Biochemist: The target is ribonuclease VapC from Archaeoglobales, with this sequence: MILDTSALIRILRDRDFFEELSARISESIRITSITAYELQRGALYLMLKKGRDYEWNQIAALLSEIEILPFTQRDSEISARIWAKLRENGLEINDADIMISAIAIRENEKLLTLDRDFEIIGRFLELEVEILGG

The starting design is a 66-residue minibinder: MRAVVRYLRSVPKRAAYYLMKVLILLVRRGREVLERAERLAERVRASGSDEVSEEDAEEFAAILRE

How does it sit?

Structural biologist: Its first helix lays A3, V4 and Y7 along the target helix running from Y54 to E65. Its second sets Y18, V22, L23, L25 and L26 against a largely hydrophobic surface that includes target I11, F18, I29 and L62. Every structure and change in binding here is computed, not measured.

Biochemist: Does V4P in the binder affect binding?

Structural biologist: It seems to: predicted binding weakens sharply. Valine rests against target A61 and E65, whereas the mutant has no reliable pose. Proline lacks a backbone NH and probably distorts the first helix.

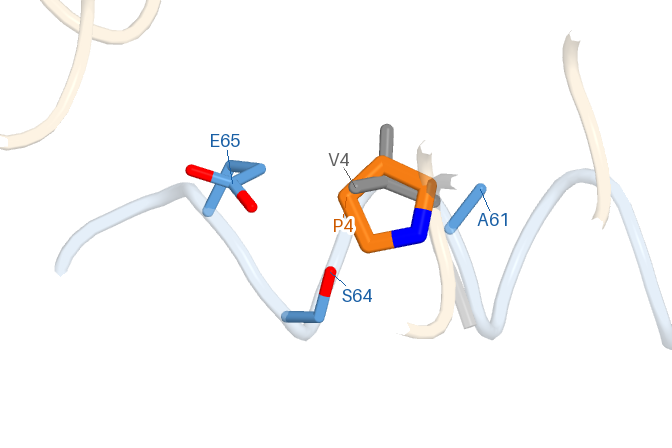
V4P beside target A61, S64 and E65, with the old side chain gray, the new one orange and target residues blue. Only one of the repeated predictions is pictured each time, with dashes for its possible hydrogen bonds; the text counts only contacts that most of the models share.

Biochemist: Is L26I a favourable change?

Structural biologist: No, it is predicted to be unfavourable. Both residues touch target I29 and I66, so the contacts don't explain it. Isoleucine branches nearer the backbone and may fit the helix less comfortably.

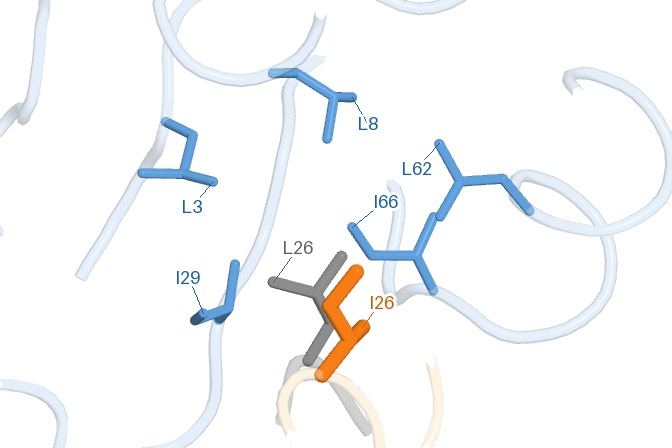
L26I with target L3, L8, I29, L62 and I66.

Biochemist: Is the interaction likely to be reinforced by L19M?

Structural biologist: No, it is expected to be badly undermined. This second-helix leucine only grazes target A61 and L62, yet methionine leaves no dependable pose. Leucine's compact, branched shape may matter more than those light contacts suggest.

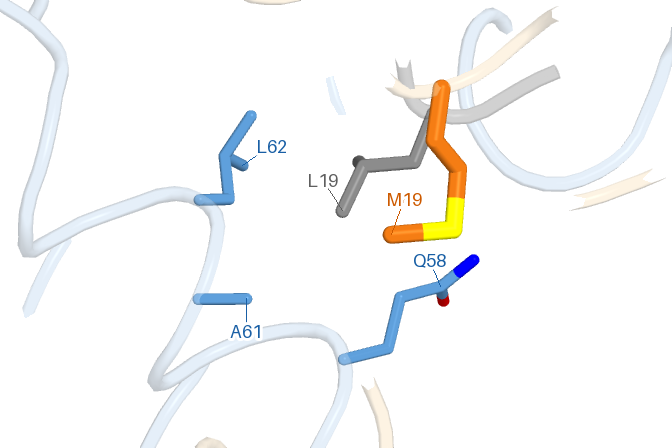
L19M, overlaid on the earlier pose, with target Q58, A61 and L62.

Biochemist: Can L25Y be regarded as beneficial?

Structural biologist: No, it is modelled as highly detrimental. Leucine lies against target F18, S22 and I25, while the mutant finds no convincing placement. This mostly greasy patch may accommodate tyrosine's hydroxyl poorly.

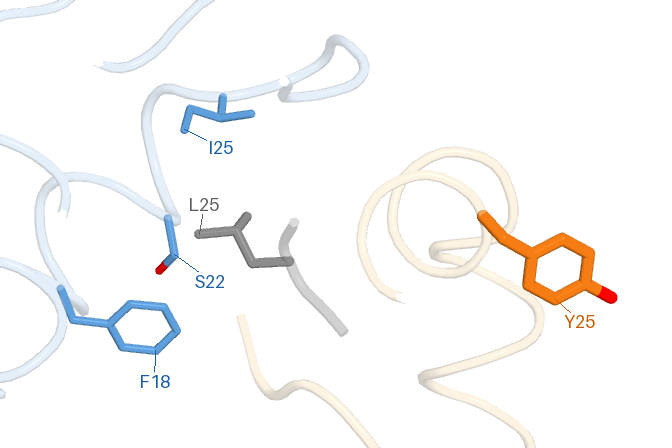
L25Y, overlaid on the earlier pose, with target F18, S22 and I25.

Biochemist: What happens to binding with L19R?

Structural biologist: It is predicted to fall steeply. Leucine's light touch on target A61 and L62 again gives way to an uncertain pose. A long, charged chain presumably suits these nonpolar neighbours badly.

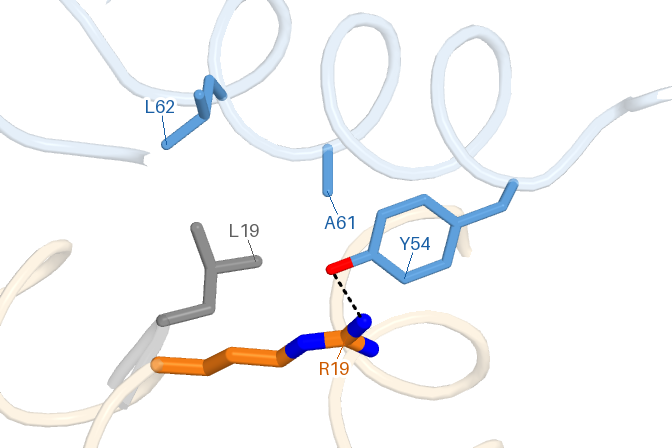
L19R with target Y54, A61 and L62.

Biochemist: Does R2T affect binding?

Structural biologist: Not appreciably, in the prediction. Arginine, in the loop before the first helix, just brushes target E65, and threonine makes no lasting contact. Little seems to depend on it, and the starting design remains the incumbent.

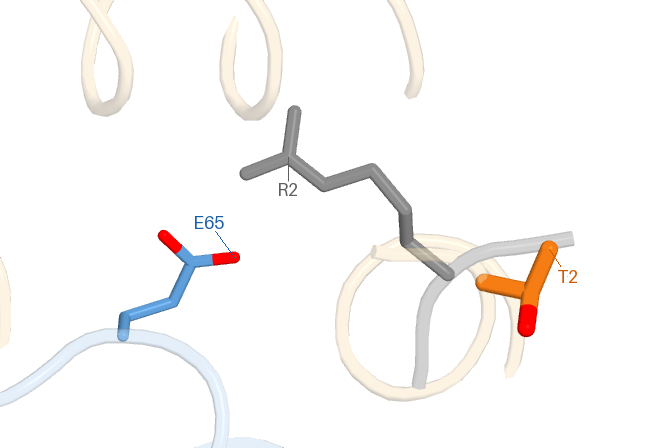
R2T with target E65.

Biochemist: Is L25F favourable?

Structural biologist: Yes, predicted binding improves, and this mutant becomes the incumbent. Phenylalanine keeps leucine's contacts with target F18, S22 and I25 and reaches L21 and I29 too. Binder R28 also settles against target R30. The ring probably fills the patch more fully without bringing tyrosine's polar tip.

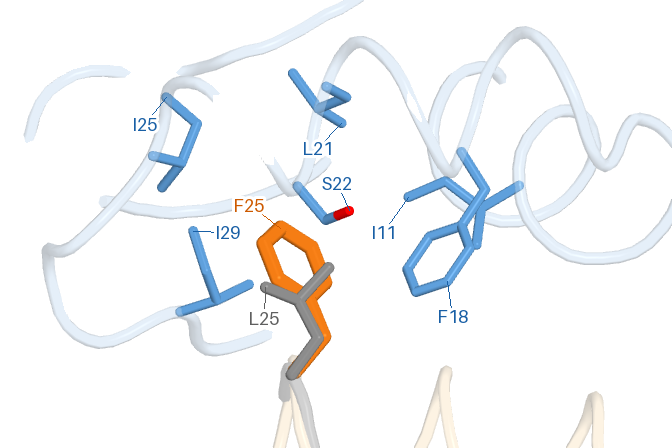
L25F with target I11, F18, L21, S22, I25 and I29.

Biochemist: Is L19K likely to reinforce the interaction?

Structural biologist: No, the prediction has it severely undermined. Leucine skims target Q58, A61 and L62, whereas lysine hydrogen-bonds to target Y54. Despite some gains elsewhere, binder Y18 loses target L12 and binder V22 loses target I11. The new bond apparently cannot repay the disturbed hydrophobic packing.

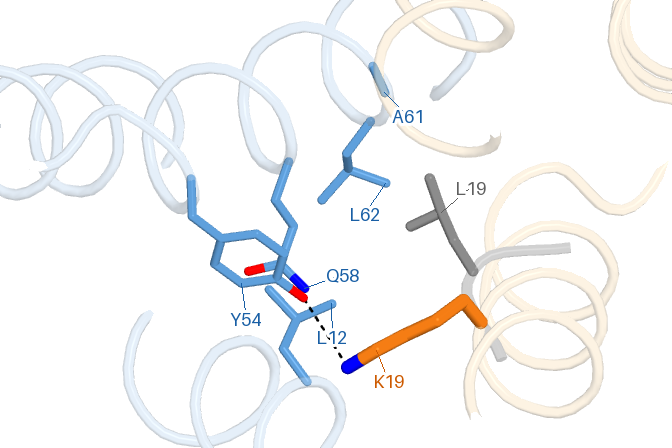
L19K with target L12, Y54, Q58, A61 and L62.

Biochemist: Is F25Q beneficial?

Structural biologist: No, it is computed to be very harmful. The ring's packing across the target patch from F18 to I29 gives way to no trustworthy pose. As with tyrosine, a polar group seems unwelcome here.

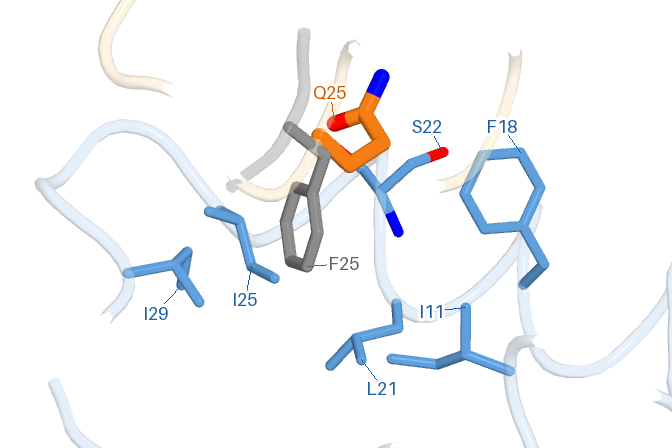
F25Q with target I11, F18, L21, S22, I25 and I29.

Biochemist: What happens to binding with R6Y?

Structural biologist: It is expected to rise, so this replacement joins L25F in the incumbent. Arginine has no stable partner on the target, while tyrosine leans from the first helix onto target N57. That added surface seems to outweigh a lost salt bridge between binder R2 and target E65.

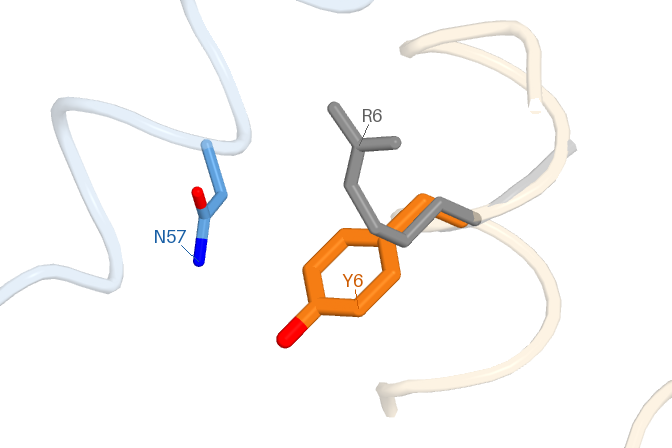
R6Y with target N57.

Biochemist: Does Y7F affect binding?

Structural biologist: It seems to: modelled binding weakens. The ring still sits against target Y54, N57, Q58 and A61, but the hydrogen bond to Y54 goes with the hydroxyl. That probably explains the loss, which new contacts from binder R2 and V27 to target E65 don't offset.

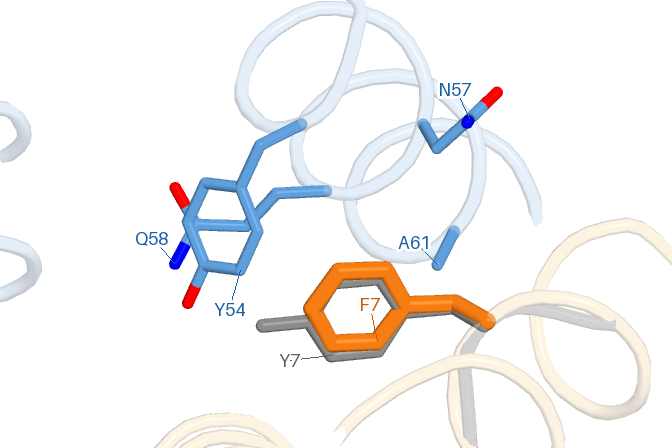
Y7F with target Y54, N57, Q58 and A61.

Biochemist: Is L23A a favourable change?

Structural biologist: No, it is predicted to be strongly unfavourable. Leucine presses on target L62 and E65, while alanine scarcely reaches L62 and I66. Binder V22 and L26 pick up L62, but binder Y6 loses target N57 and binder R65 loses its salt bridge to target E65. Alanine probably leaves a gap that shifts the interface.

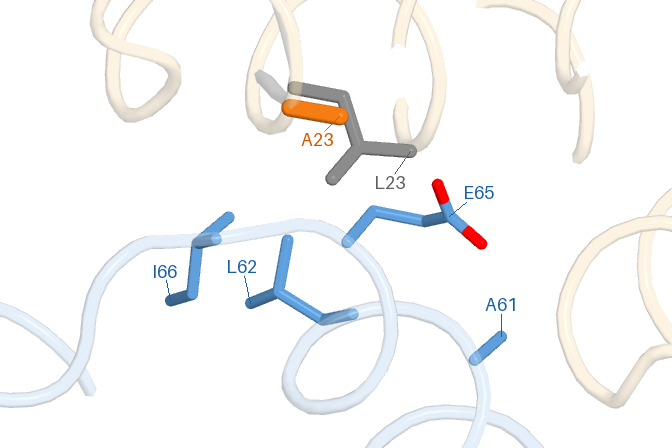
L23A with target A61, L62, E65 and I66.

Biochemist: Is Y6Q likely to reinforce the interaction?

Structural biologist: No, it is expected to undermine it. Glutamine forms no steady replacement for tyrosine's contact with target N57. Like arginine, it may be too flexible to stay there.

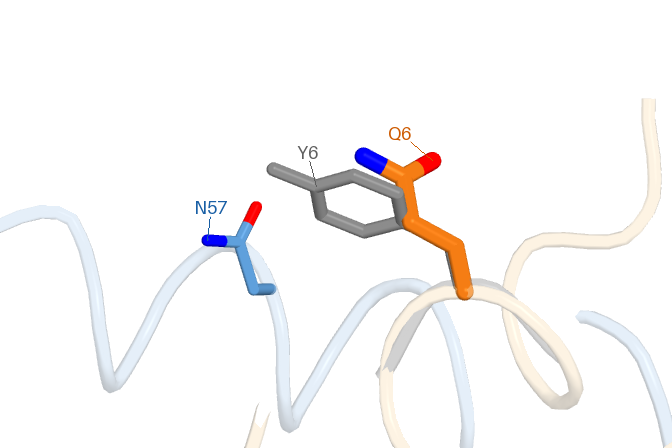
Y6Q with target N57.

Biochemist: Can F25Y be regarded as beneficial?

Structural biologist: No, the computed loss is large. Tyrosine retains target F18 and S22 but lets go of L21, I25 and I29, and binder K21 loses target F18. Only a hydroxyl is added, so the cost of burying it plausibly displaces the ring.

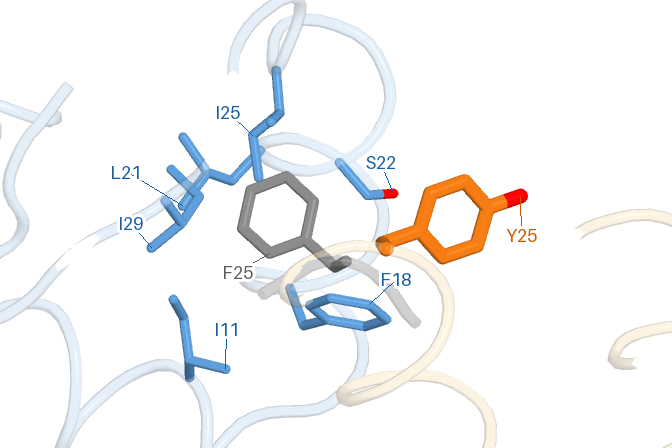
F25Y with target I11, F18, L21, S22, I25 and I29.

Biochemist: What happens to binding with K21R?

Structural biologist: It is predicted to stay about level, and the incumbent stands. Both side chains lie on target F18, and arginine adds a salt bridge to target E19. Such a pairing may gain little if water competes for both charges.

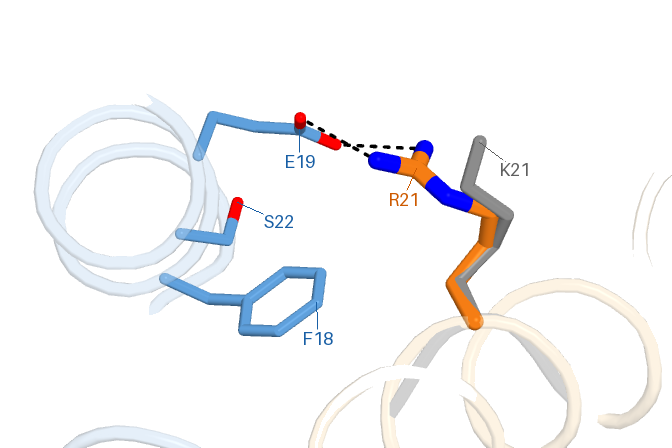
K21R with target F18, E19 and S22.

Biochemist: Does L23F affect binding?

Structural biologist: It seems to: predicted binding weakens greatly. Phenylalanine keeps target L62 and E65 and adds A61, but binder V4 loses its own contact with A61. The ring may crowd its neighbour out. Taken with alanine, this suggests a space sized for leucine.

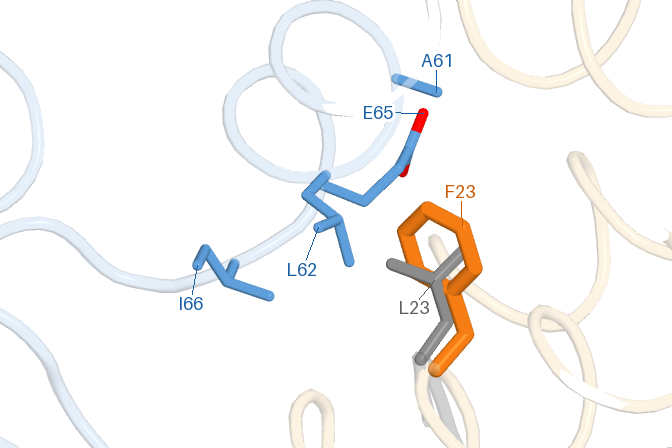
L23F with target A61, L62, E65 and I66.

Biochemist: Is Y6L favourable?

Structural biologist: No, it is modelled as unfavourable. Leucine doesn't maintain tyrosine's contact with target N57. Hydrophobicity alone seems insufficient, and the ring's reach and flat face may be what count.

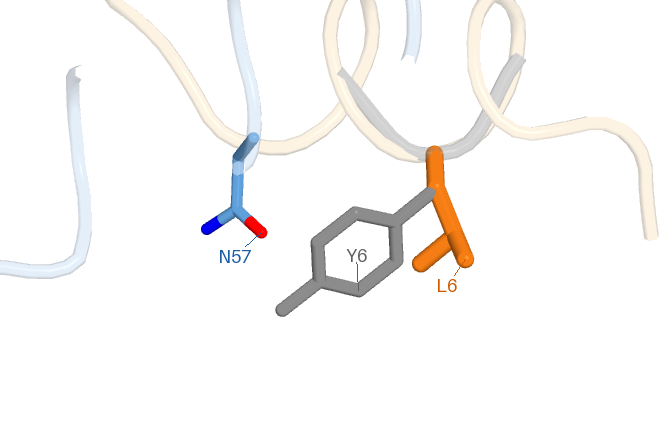
Y6L with target N57.

Biochemist: Is A15I likely to reinforce the interaction?

Structural biologist: No, the prediction is that it weakens it. Alanine, early in the second helix, hardly meets target Y54, while isoleucine sits against it. However, binder Y6 loses target N57, and binder R28 moves from target R30 to S26. The extra bulk may nudge the binder out of position.

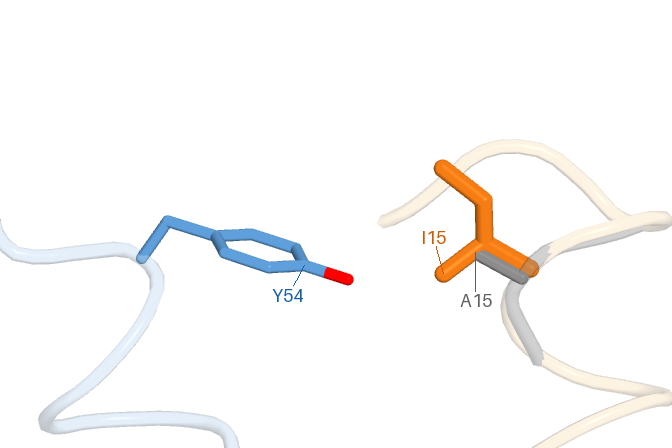
A15I with target Y54.

Biochemist: Which design comes out best overall?

Structural biologist: The one carrying R6Y/L25F. It is predicted to bind better than the starting design, with a confidently modelled interface. Its sequence is: MRAVVYYLRSVPKRAAYYLMKVLIFLVRRGREVLERAERLAERVRASGSDEVSEEDAEEFAAILRE

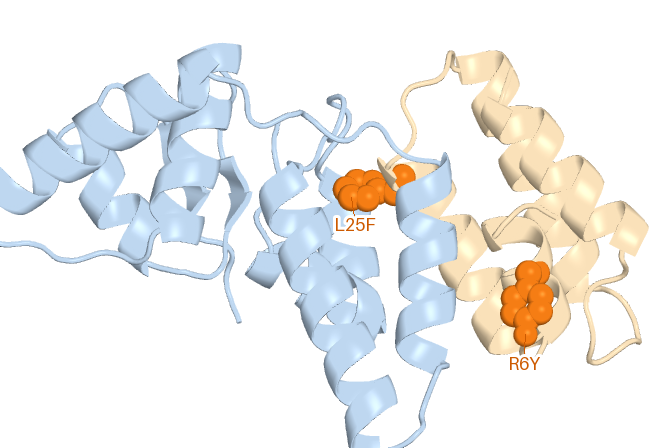
The final complex, with the target pale blue, the binder pale orange and the side chains at replaced positions 6 and 25 as orange spheres.

Biochemist: What does this target want from a binder?

Structural biologist: The predictions favour well-fitted hydrophobic side chains on the binder's second helix: phenylalanine at 25 for the target patch around F18, L21, I25 and I29, and leucines at 19, 23 and 26 facing target A61, L62 and I66. Binder Y18 and V22 also cover target I11 and F18, though no replacement tests them. On the first helix, the predictions favour valine at 4, tyrosine at 6 against target N57, and tyrosine at 7 for its hydrogen bond to target Y54.

They disfavour proline at binder position 4, polar groups at 25, methionine or a positive charge at 19, shrinking or enlarging 23, and isoleucine at 15 or 26. The replacements tried at 2 and 21 make little computed difference. An extra hydrogen bond or contact seems not to pay when it unsettles the packing around it.